Mutations in an antibody Fv against a Cytomitobacter S1-like domain

A lone cysteine sits where a strand runs into a short loop on the target, an S1-like domain-containing protein from Cytomitobacter. The binder is an antibody Fv, numbered sequentially along each chain. All structures and binding effects described here are computed, not measured.

Target: MSSTSIQFYGIVESICAGRIIVLLQEEVKTKTKVKENTRIAASLSGRIKNNKIRITIGDKVRLNVNSDNLQKGIIVFREK

Starting Fv: VH: EVQLQQSGPELVKPGASVKISCKASGYGIDYLIINWMKQSPEKSLEWIGEILLLNGETTDNQKFKAKATLTVDKSSSTAYMQLKSLTSEDSAVYYCARDSLLYWGQGTSVTVSS VL: DIVLTQSPASLAVSLGQRATISCRASESVEYHGYDNLQWYQQKPGQPPKVLIYAASRLFSGVPARFSGSGSGTDFSLNIHPVEEDDIAMYFCQQSKKFPLTFGGGTKLEIK

A model of the two together, with the target as the first chain:
């Protein structure tokens, strides 16, 4: 059984004990708006950590979400 | 606007239990986390634990694990904290808060008296 | 547990002057460039209200005379100029790891 990764834009809403809550905005590929006020728990990708990219509340990010678990994501890029 | 509305003051006898509510309104529901804090007059604030409104998953402060039980009613967007085996040391104001403690409820006073 | 030590416990400042409150953490509260340190004001009979998050970020609606500084383990809240409305208790709080913990508080008075 294979799963697919879906990429979304989101806004970092809170950070607590390493847990990052992201308010989802839209799917990157289709530009489809996400249901209003959809939130997801996210972790930092190895690339973000290894390159010491700072993530803070209010940042726009891209995150990968496994289609089999739409409640968790991985932040792969900070937009601004 | 984010609002948290807590239940009213409680006057209870030692040994009893009390259940405090925290109703969330004006927000989306997917990963809302409600935190609980205790503030007694002579002490700083203490974090009791947190609960995810969506599914009732908790992270508890070990100090309060035997004292406090956190639950949710997802349909009413309400978090609950039950305090059991009350003593005078449990007399305090209890707060709920969300979003890394950026938004706080108004507080619920619990007085344990013989 | 991360212990937060505030100093002083009580502070009296003349109107228009600067108030500085210190918060020291027993270990770093930094996470990948984010300092997990908040400052709160609490007036009698009211819940705490956030002033500063991420050590130095001013919360929406908070007057610019409040500012936060520091990183890692040593943090300060500054109030300049001090106004009558600033009479309150002030707390620092960390969200780096569980259990979340608060400083012991600082009472600000006008002398």
């Amino acid at each position: 059984m294979s799963s697919t990764s879906i990429q979304f834009y989101g806004i970092v809403e809170s950070i607590c004990a390493g847990r990052i809550i992201v308010l989802l905005q839209e799917e990157v590929k289709t530009k489809t708006k996400v249901k209003e006020n959809t939130r997801i728990a996210a972790s930092l990708s190895g690339r973000i950590k290894n390159n010491k990219i700072r993530i803070t509340i209010g940042d726009k990010v891209r995150l990968n979400v496994n289609s089999d678990n739409l409640q968790k994501g991985i932040i792969v890029f900070r937009e601004k | 606007e984010v609002q948290l509305q807590q239940s009213g003051p409680e006057l209870v006898k030692p040994g009893a239990s009390v259940k405090i509510s925290c109703k969330a309104s004006g927000y989306g529901i997917d990963y809302l986390i409600i935190n609980w804090m205790k503030q007694s007059p002579e002490k700083s604030l203490e974090w009791i634990g947190e609960i995810l409104l969506l599914n009732g998953e908790t992270t508890d402060n070990q100090k309060f694990k035997a004292k406090a039980t956190l639950t949710v009613d997802k349909s009413s967007s309400t978090a609950y904290m039950q305090l059991k085996s009350l003593t005078s040391e449990d007399s305090a104001v209890y707060y709920c808060a969300r979003d890394s403690l950026l938004y706080w409820g108004q507080g619920t006073s619990v007085t344990v008296s013989s | 547990d991360i212990v937060l030590t505030q100093s002083p416990a009580s502070l009296a400042v003349s109107l228009g002057q600067r108030a500085t409150i210190s918060c020291r953490a027993s270990e770093s509260v930094e996470y990948h460039g984010y300092d997990n340190l908040q400052w709160y004001q609490q007036k009698p009979g009211q819940p705490p209200k956030v002033l500063i998050y991420a050590a130095s970020r001013l919360f929406s609606g908070v007057p610019a005379r409040f500012s936060g500084s520091g990183s890692g383990t040593d943090f300060s809240l500054n109030i300049h100029p001090v106004e009558e409305d600033d009479i309150a208790m002030y707390f620092c709080q960390q969200s780096k790891k569980f259990p979340l913990t608060f400083g012991g508080g600082t009472k600000l008075e006008i002398k």

The starting design, the first incumbent, surrounds target C16 and A17 with light-chain CDR3, while light-chain CDR1 covers a largely hydrophobic patch around target I15, L44 and I57. The heavy chain faces target E13, R19, I21 and R39. Each candidate is made from the incumbent and compared with it.

Heavy-chain L54D with light-chain Y53F is predicted to leave binding about the same. F53 rests on target I57 as the framework tyrosine did, suggesting that the hydroxyl matters little. D54 gives up the leucine's marginal touch on target Q71. Neither mutation is kept.

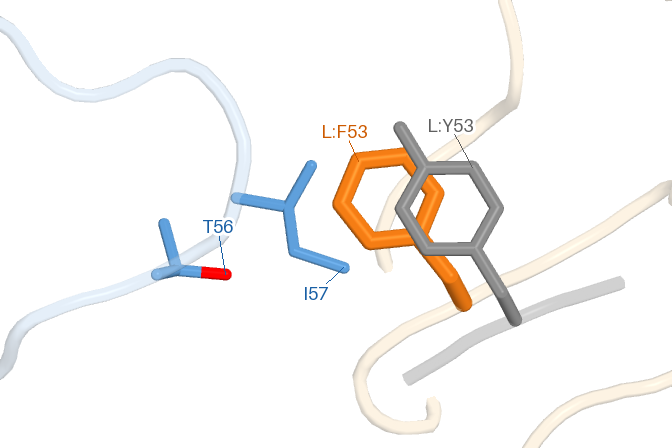
Light-chain Y53F beside target T56 and I57, with the old side chain gray, the new one orange and target residues blue. Here and below, any dashes link polar atoms that lie close in one sampled model; the text counts only contacts that most of the models share.

Light-chain Y34M+N36L also has little predicted effect. Methionine preserves the tyrosine's contacts with target I15, T56 and I57, and leucine packs against I15, which asparagine only grazed. The added nonpolar contact brings no evident benefit, and the incumbent stays.

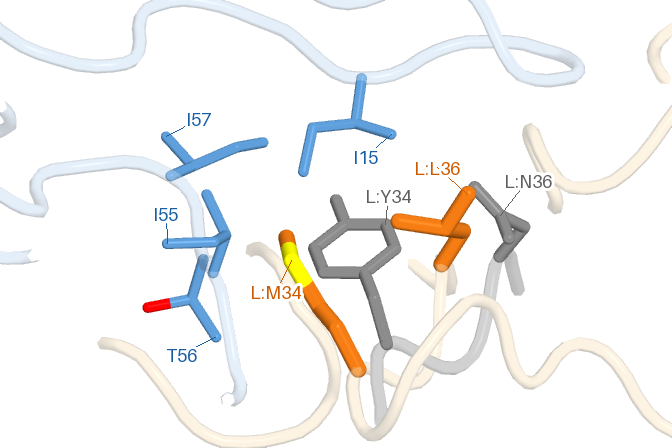
Light-chain Y34M+N36L with target I15, I55, T56 and I57.

Light-chain S95D+F98E is predicted to weaken binding greatly, leaving no reliable pose. In the incumbent, S95 lies against target C16 and makes a backbone hydrogen bond with A17, which F98 covers. Carboxylates are probably costly to bury against these uncharged residues.

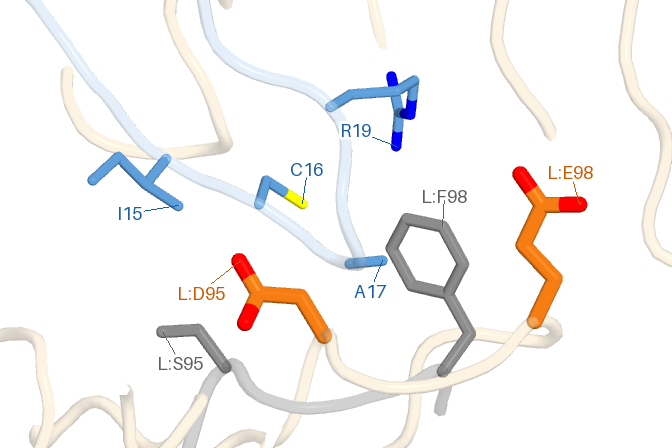
Light-chain S95D+F98E with target I15, C16, A17 and R19.

With heavy-chain I29P+Y31H and light-chain K97D, predicted binding weakens and the pose becomes uncertain. Heavy-chain I29 and light-chain K97 hardly reached the target, whereas heavy-chain Y31 packed against target I21, I40 and A41. Histidine may cover that surface less well, though proline could also distort the loop.

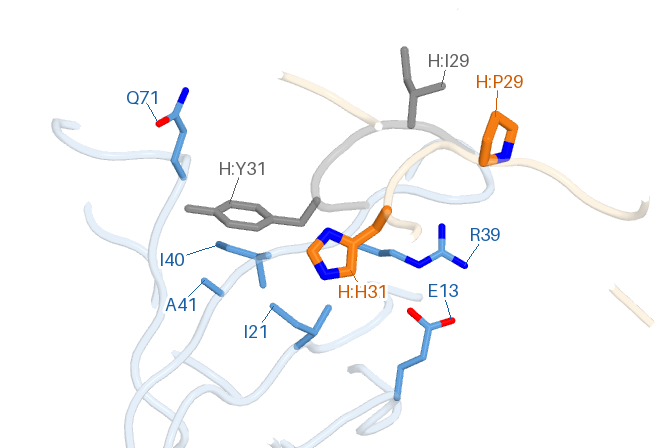
Heavy-chain I29P+Y31H near target I21, R39, I40 and A41.

Heavy-chain Y31F with light-chain Y34F is predicted to weaken binding, again without a dependable pose. Each mutation removes only a hydroxyl. Neither tyrosine had an identified hydrogen bond to the target, so the contacts do not explain the loss.

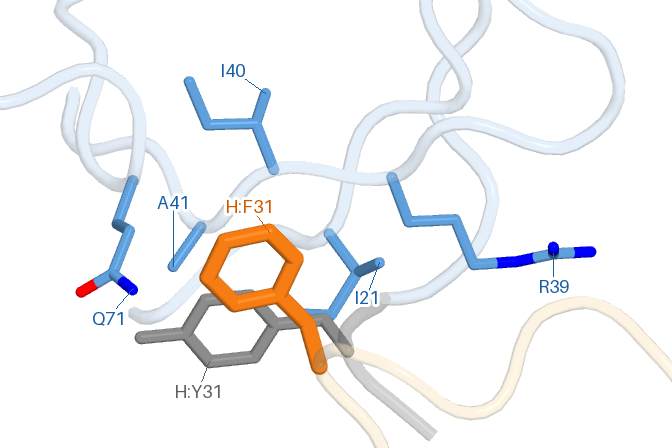
Heavy-chain Y31F near target I21, R39, I40 and A41.

For heavy-chain I29W+E50W with light-chain H32W, predicted binding is essentially unchanged. Heavy-chain W50 trades a salt bridge with target R19 for packing, and W29 makes no lasting contact. Light-chain W32 retains contact with target L44 and K49. Heavy-chain R98 gains a salt bridge to target E13 while S100 loses its hydrogen bond to the target I15 backbone, so gains and losses may cancel. The incumbent remains.

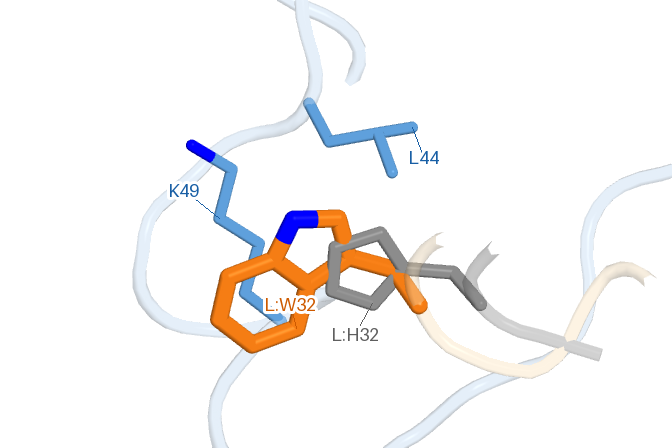
Light-chain H32W beside target L44 and K49.

Heavy-chain G28D with light-chain S95D+F98Y is predicted to weaken binding sharply, and no trustworthy pose emerges. Heavy-chain G28 only brushed target N37. The recurrence of light-chain S95D points to an acid being unwelcome beside target C16, although it is never tested alone.

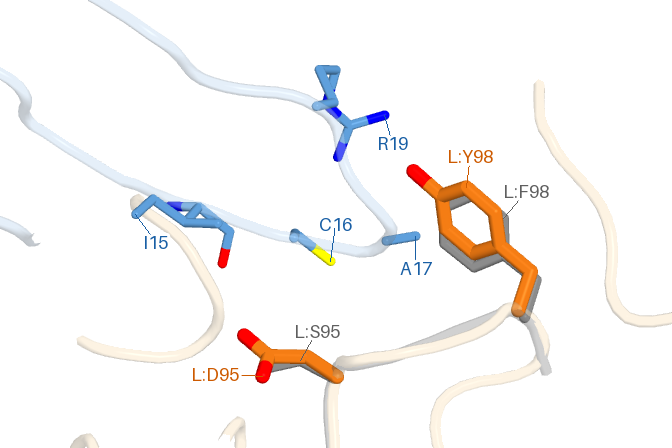
Light-chain S95D+F98Y laid onto the incumbent's pose, with target I15, C16, A17 and R19.

Heavy-chain D30Q+Y31I with light-chain S95W brings a large predicted weakening, with no settled pose. Heavy-chain D30 had hydrogen-bonded to the target R39 backbone, and Y31 supplied a ring against target I21. A tryptophan at light-chain 95 may also crowd the close backbone approach to target A17.

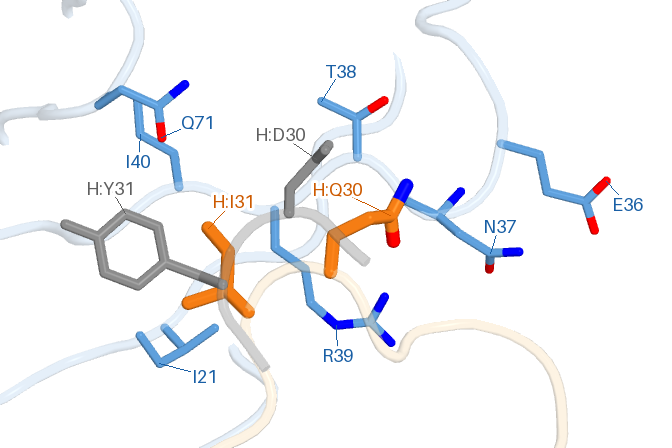
Heavy-chain D30Q+Y31I near target I21, T38, R39 and I40.

Heavy-chain S100K with light-chain G33Y is predicted to weaken binding severely, and the complex cannot be placed with confidence. The serine hydrogen-bonded to the target I15 backbone, and the glycine just reached target R54. Either small residue may occupy a space too tight for its replacement.

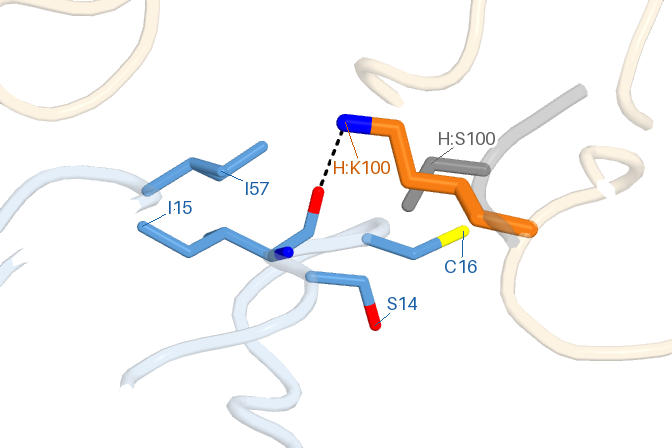
Heavy-chain S100K with target S14, I15, C16 and I57.

Heavy-chain D99E+S100P is predicted to strengthen binding. D99 sat near the like charge of target E13. One methylene longer, E99 forms a salt bridge with target R19, hydrogen-bonds to S14 and packs against S14 and C16. P100 exchanges the serine's hydrogen bond for packing on target S14 and may stiffen CDR3. Better charge pairing is a plausible cause, though the mutations are not separated. Both enter the new incumbent.

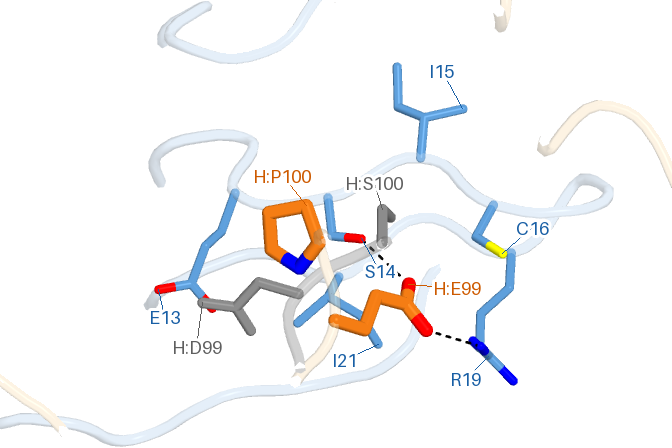
Heavy-chain D99E+S100P with target E13, S14, C16 and R19.

Heavy-chain I33D+P100N with light-chain F98Q is predicted to weaken binding greatly. Heavy-chain D33 scarcely reaches target R19, on which isoleucine packed, so the opposite charge finds no salt bridge. Heavy-chain N100 hydrogen-bonds to target S14, but E99 loses its own bond there. Light-chain Q98 keeps target A17 and releases C16. The polar replacements appear not to repay the lost packing.

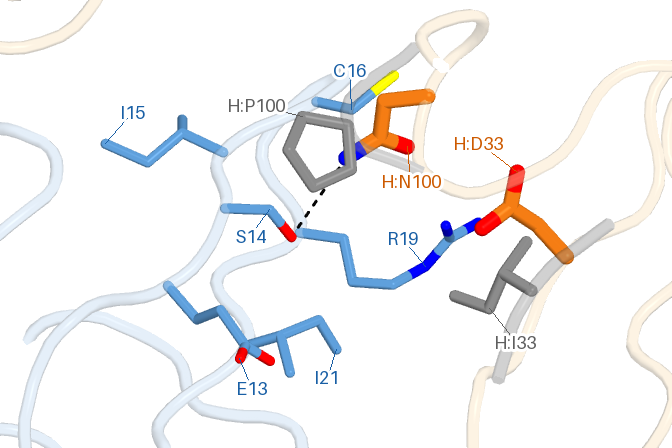
Heavy-chain I33D+P100N with target S14, C16, R19 and I21.

Under heavy-chain Y31E with light-chain L100G, predicted binding is much weaker and the pose is unresolved. The incumbent's tyrosine lies on target I21 and R39, and its leucine on target C16. Glutamate could complement the arginine, but both mutations strip away nonpolar surface, a likely cost.

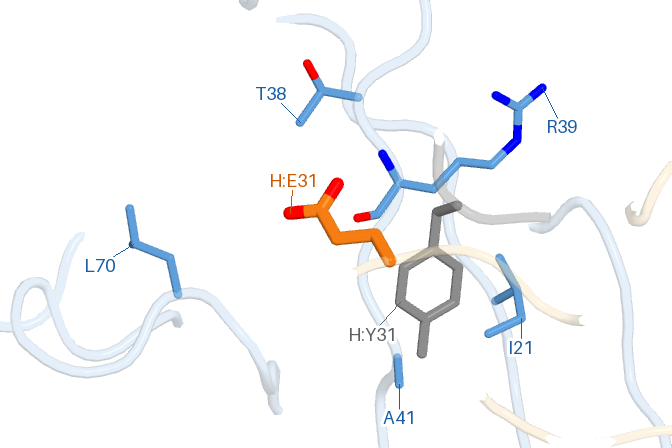
Heavy-chain Y31E near target I21, T38, R39 and A41.

Light-chain G33Y+Y34L+L100V is predicted to weaken binding substantially, leaving no credible pose. Residues covering target I15, T56, I57 and C16 become smaller, and the glycine near target R54 again becomes bulky. Since methionine was tolerated at light-chain 34, loss of the ring alone is an incomplete explanation.

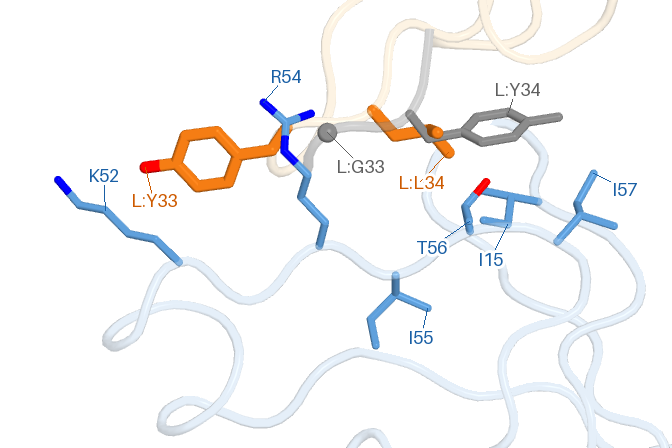
Light-chain G33Y+Y34L near target I15, R54, T56 and I57.

Light-chain Y31R+Y34F causes a steep predicted weakening. In the incumbent, Y31 spans target I15, G18, I20 and L44, but arginine retains only G18. F34 keeps target I15 and T56 and loses I57. A charged side chain seems poorly matched to this hydrophobic patch, though Y34F may share the responsibility.

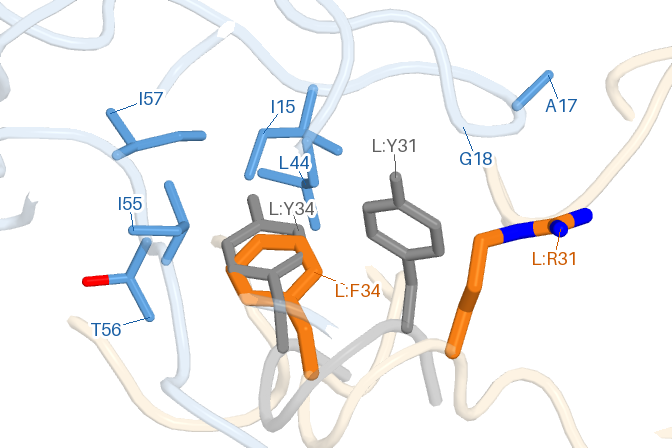
Light-chain Y31R+Y34F with target I15, G18, L44 and I57.

Heavy-chain I29L+L102F with light-chain Y31W is predicted to strengthen binding. Light-chain W31 meets the same target residues as tyrosine, I15, G18, I20 and L44, and its larger ring may cover them more fully. Heavy-chain L29 still makes no stable contact, and F102 only grazes target I57. Salt bridges also appear from heavy-chain D30 to target R39 and from heavy-chain R98 to target E13. No single mutation can be credited, and all three pass into the incumbent.

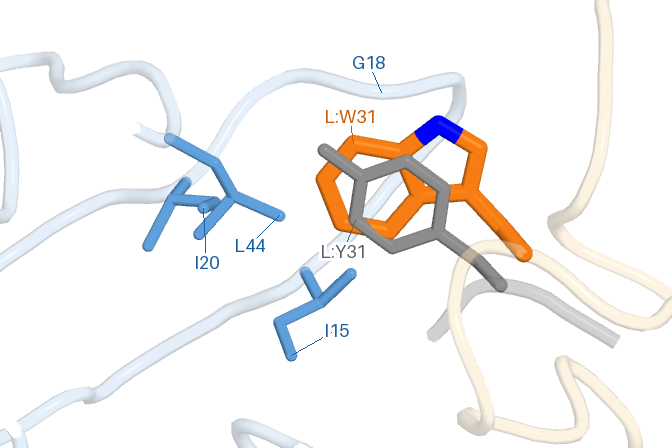
Light-chain Y31W with target I15, G18, I20 and L44.

Heavy-chain D30R+E99H with light-chain W31Y is predicted to weaken binding greatly. Heavy-chain R30 loses the salt bridge to target R39 and presents a like charge. Heavy-chain H99 retains contacts with target S14 and C16 but not the bridge to R19. Light-chain Y31 no longer reaches target I20 or L44. Both lost charge pairing and reduced packing probably contribute.

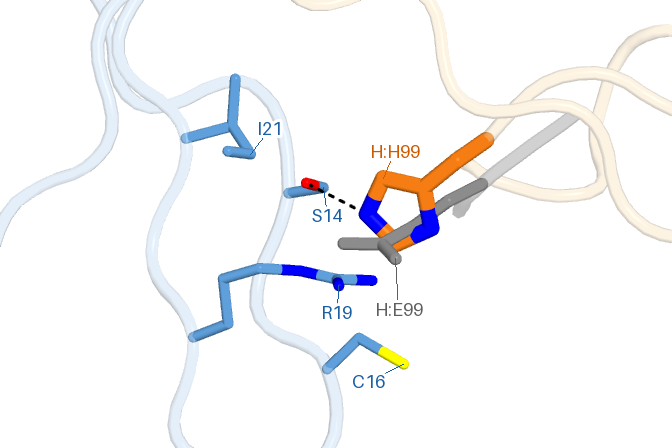
Heavy-chain E99H with target S14, C16, R19 and I21.

The best design carries heavy-chain I29L+D99E+S100P+L102F and light-chain Y31W. It is predicted to bind far more strongly than the starting Fv, with moderate confidence in the modelled interface.

Final Fv: VH: EVQLQQSGPELVKPGASVKISCKASGYGLDYLIINWMKQSPEKSLEWIGEILLLNGETTDNQKFKAKATLTVDKSSSTAYMQLKSLTSEDSAVYYCAREPLFYWGQGTSVTVSS VL: DIVLTQSPASLAVSLGQRATISCRASESVEWHGYDNLQWYQQKPGQPPKVLIYAASRLFSGVPARFSGSGSGTDFSLNIHPVEEDDIAMYFCQQSKKFPLTFGGGTKLEIK

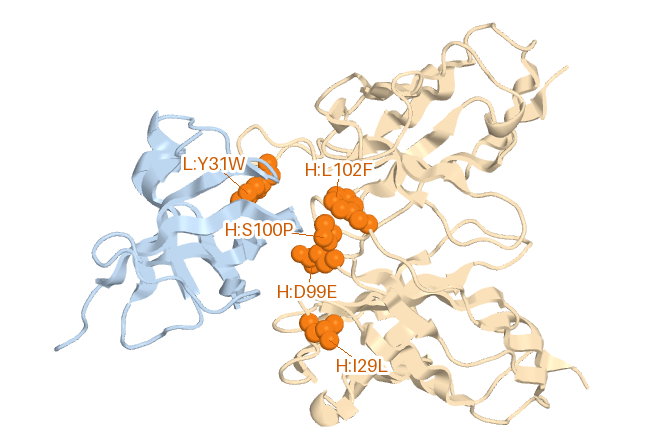
The final complex, with the target pale blue, the binder pale orange and side chains that differ from the start as orange spheres.

The predictions favor nonpolar cover for the target's uncharged surface, although every inference rests on combined mutations. This means a large aromatic at light-chain 31 over target I15, I20 and L44, tyrosine or methionine at light-chain 34 against target I57, and light-chain F98 and L100 around target C16, with a small serine at light-chain 95 beside target A17.

On the heavy chain, they favor acids that reach the target's arginines, E99 for R19 and D30 for R39, with P100 against target S14. Heavy-chain R98 pairs with target E13, Y31 covers target I21, and I33 packs on target R19. Heavy-chain E50 also pairs with R19 but appears more replaceable, as do light-chain H32 and Y53. The changes to avoid are charge on the hydrophobic patches, bulk at light-chain 33 or 95, smaller residues at light-chain 100, and loss of heavy-chain Y31 or the acids at heavy-chain 30 and 99.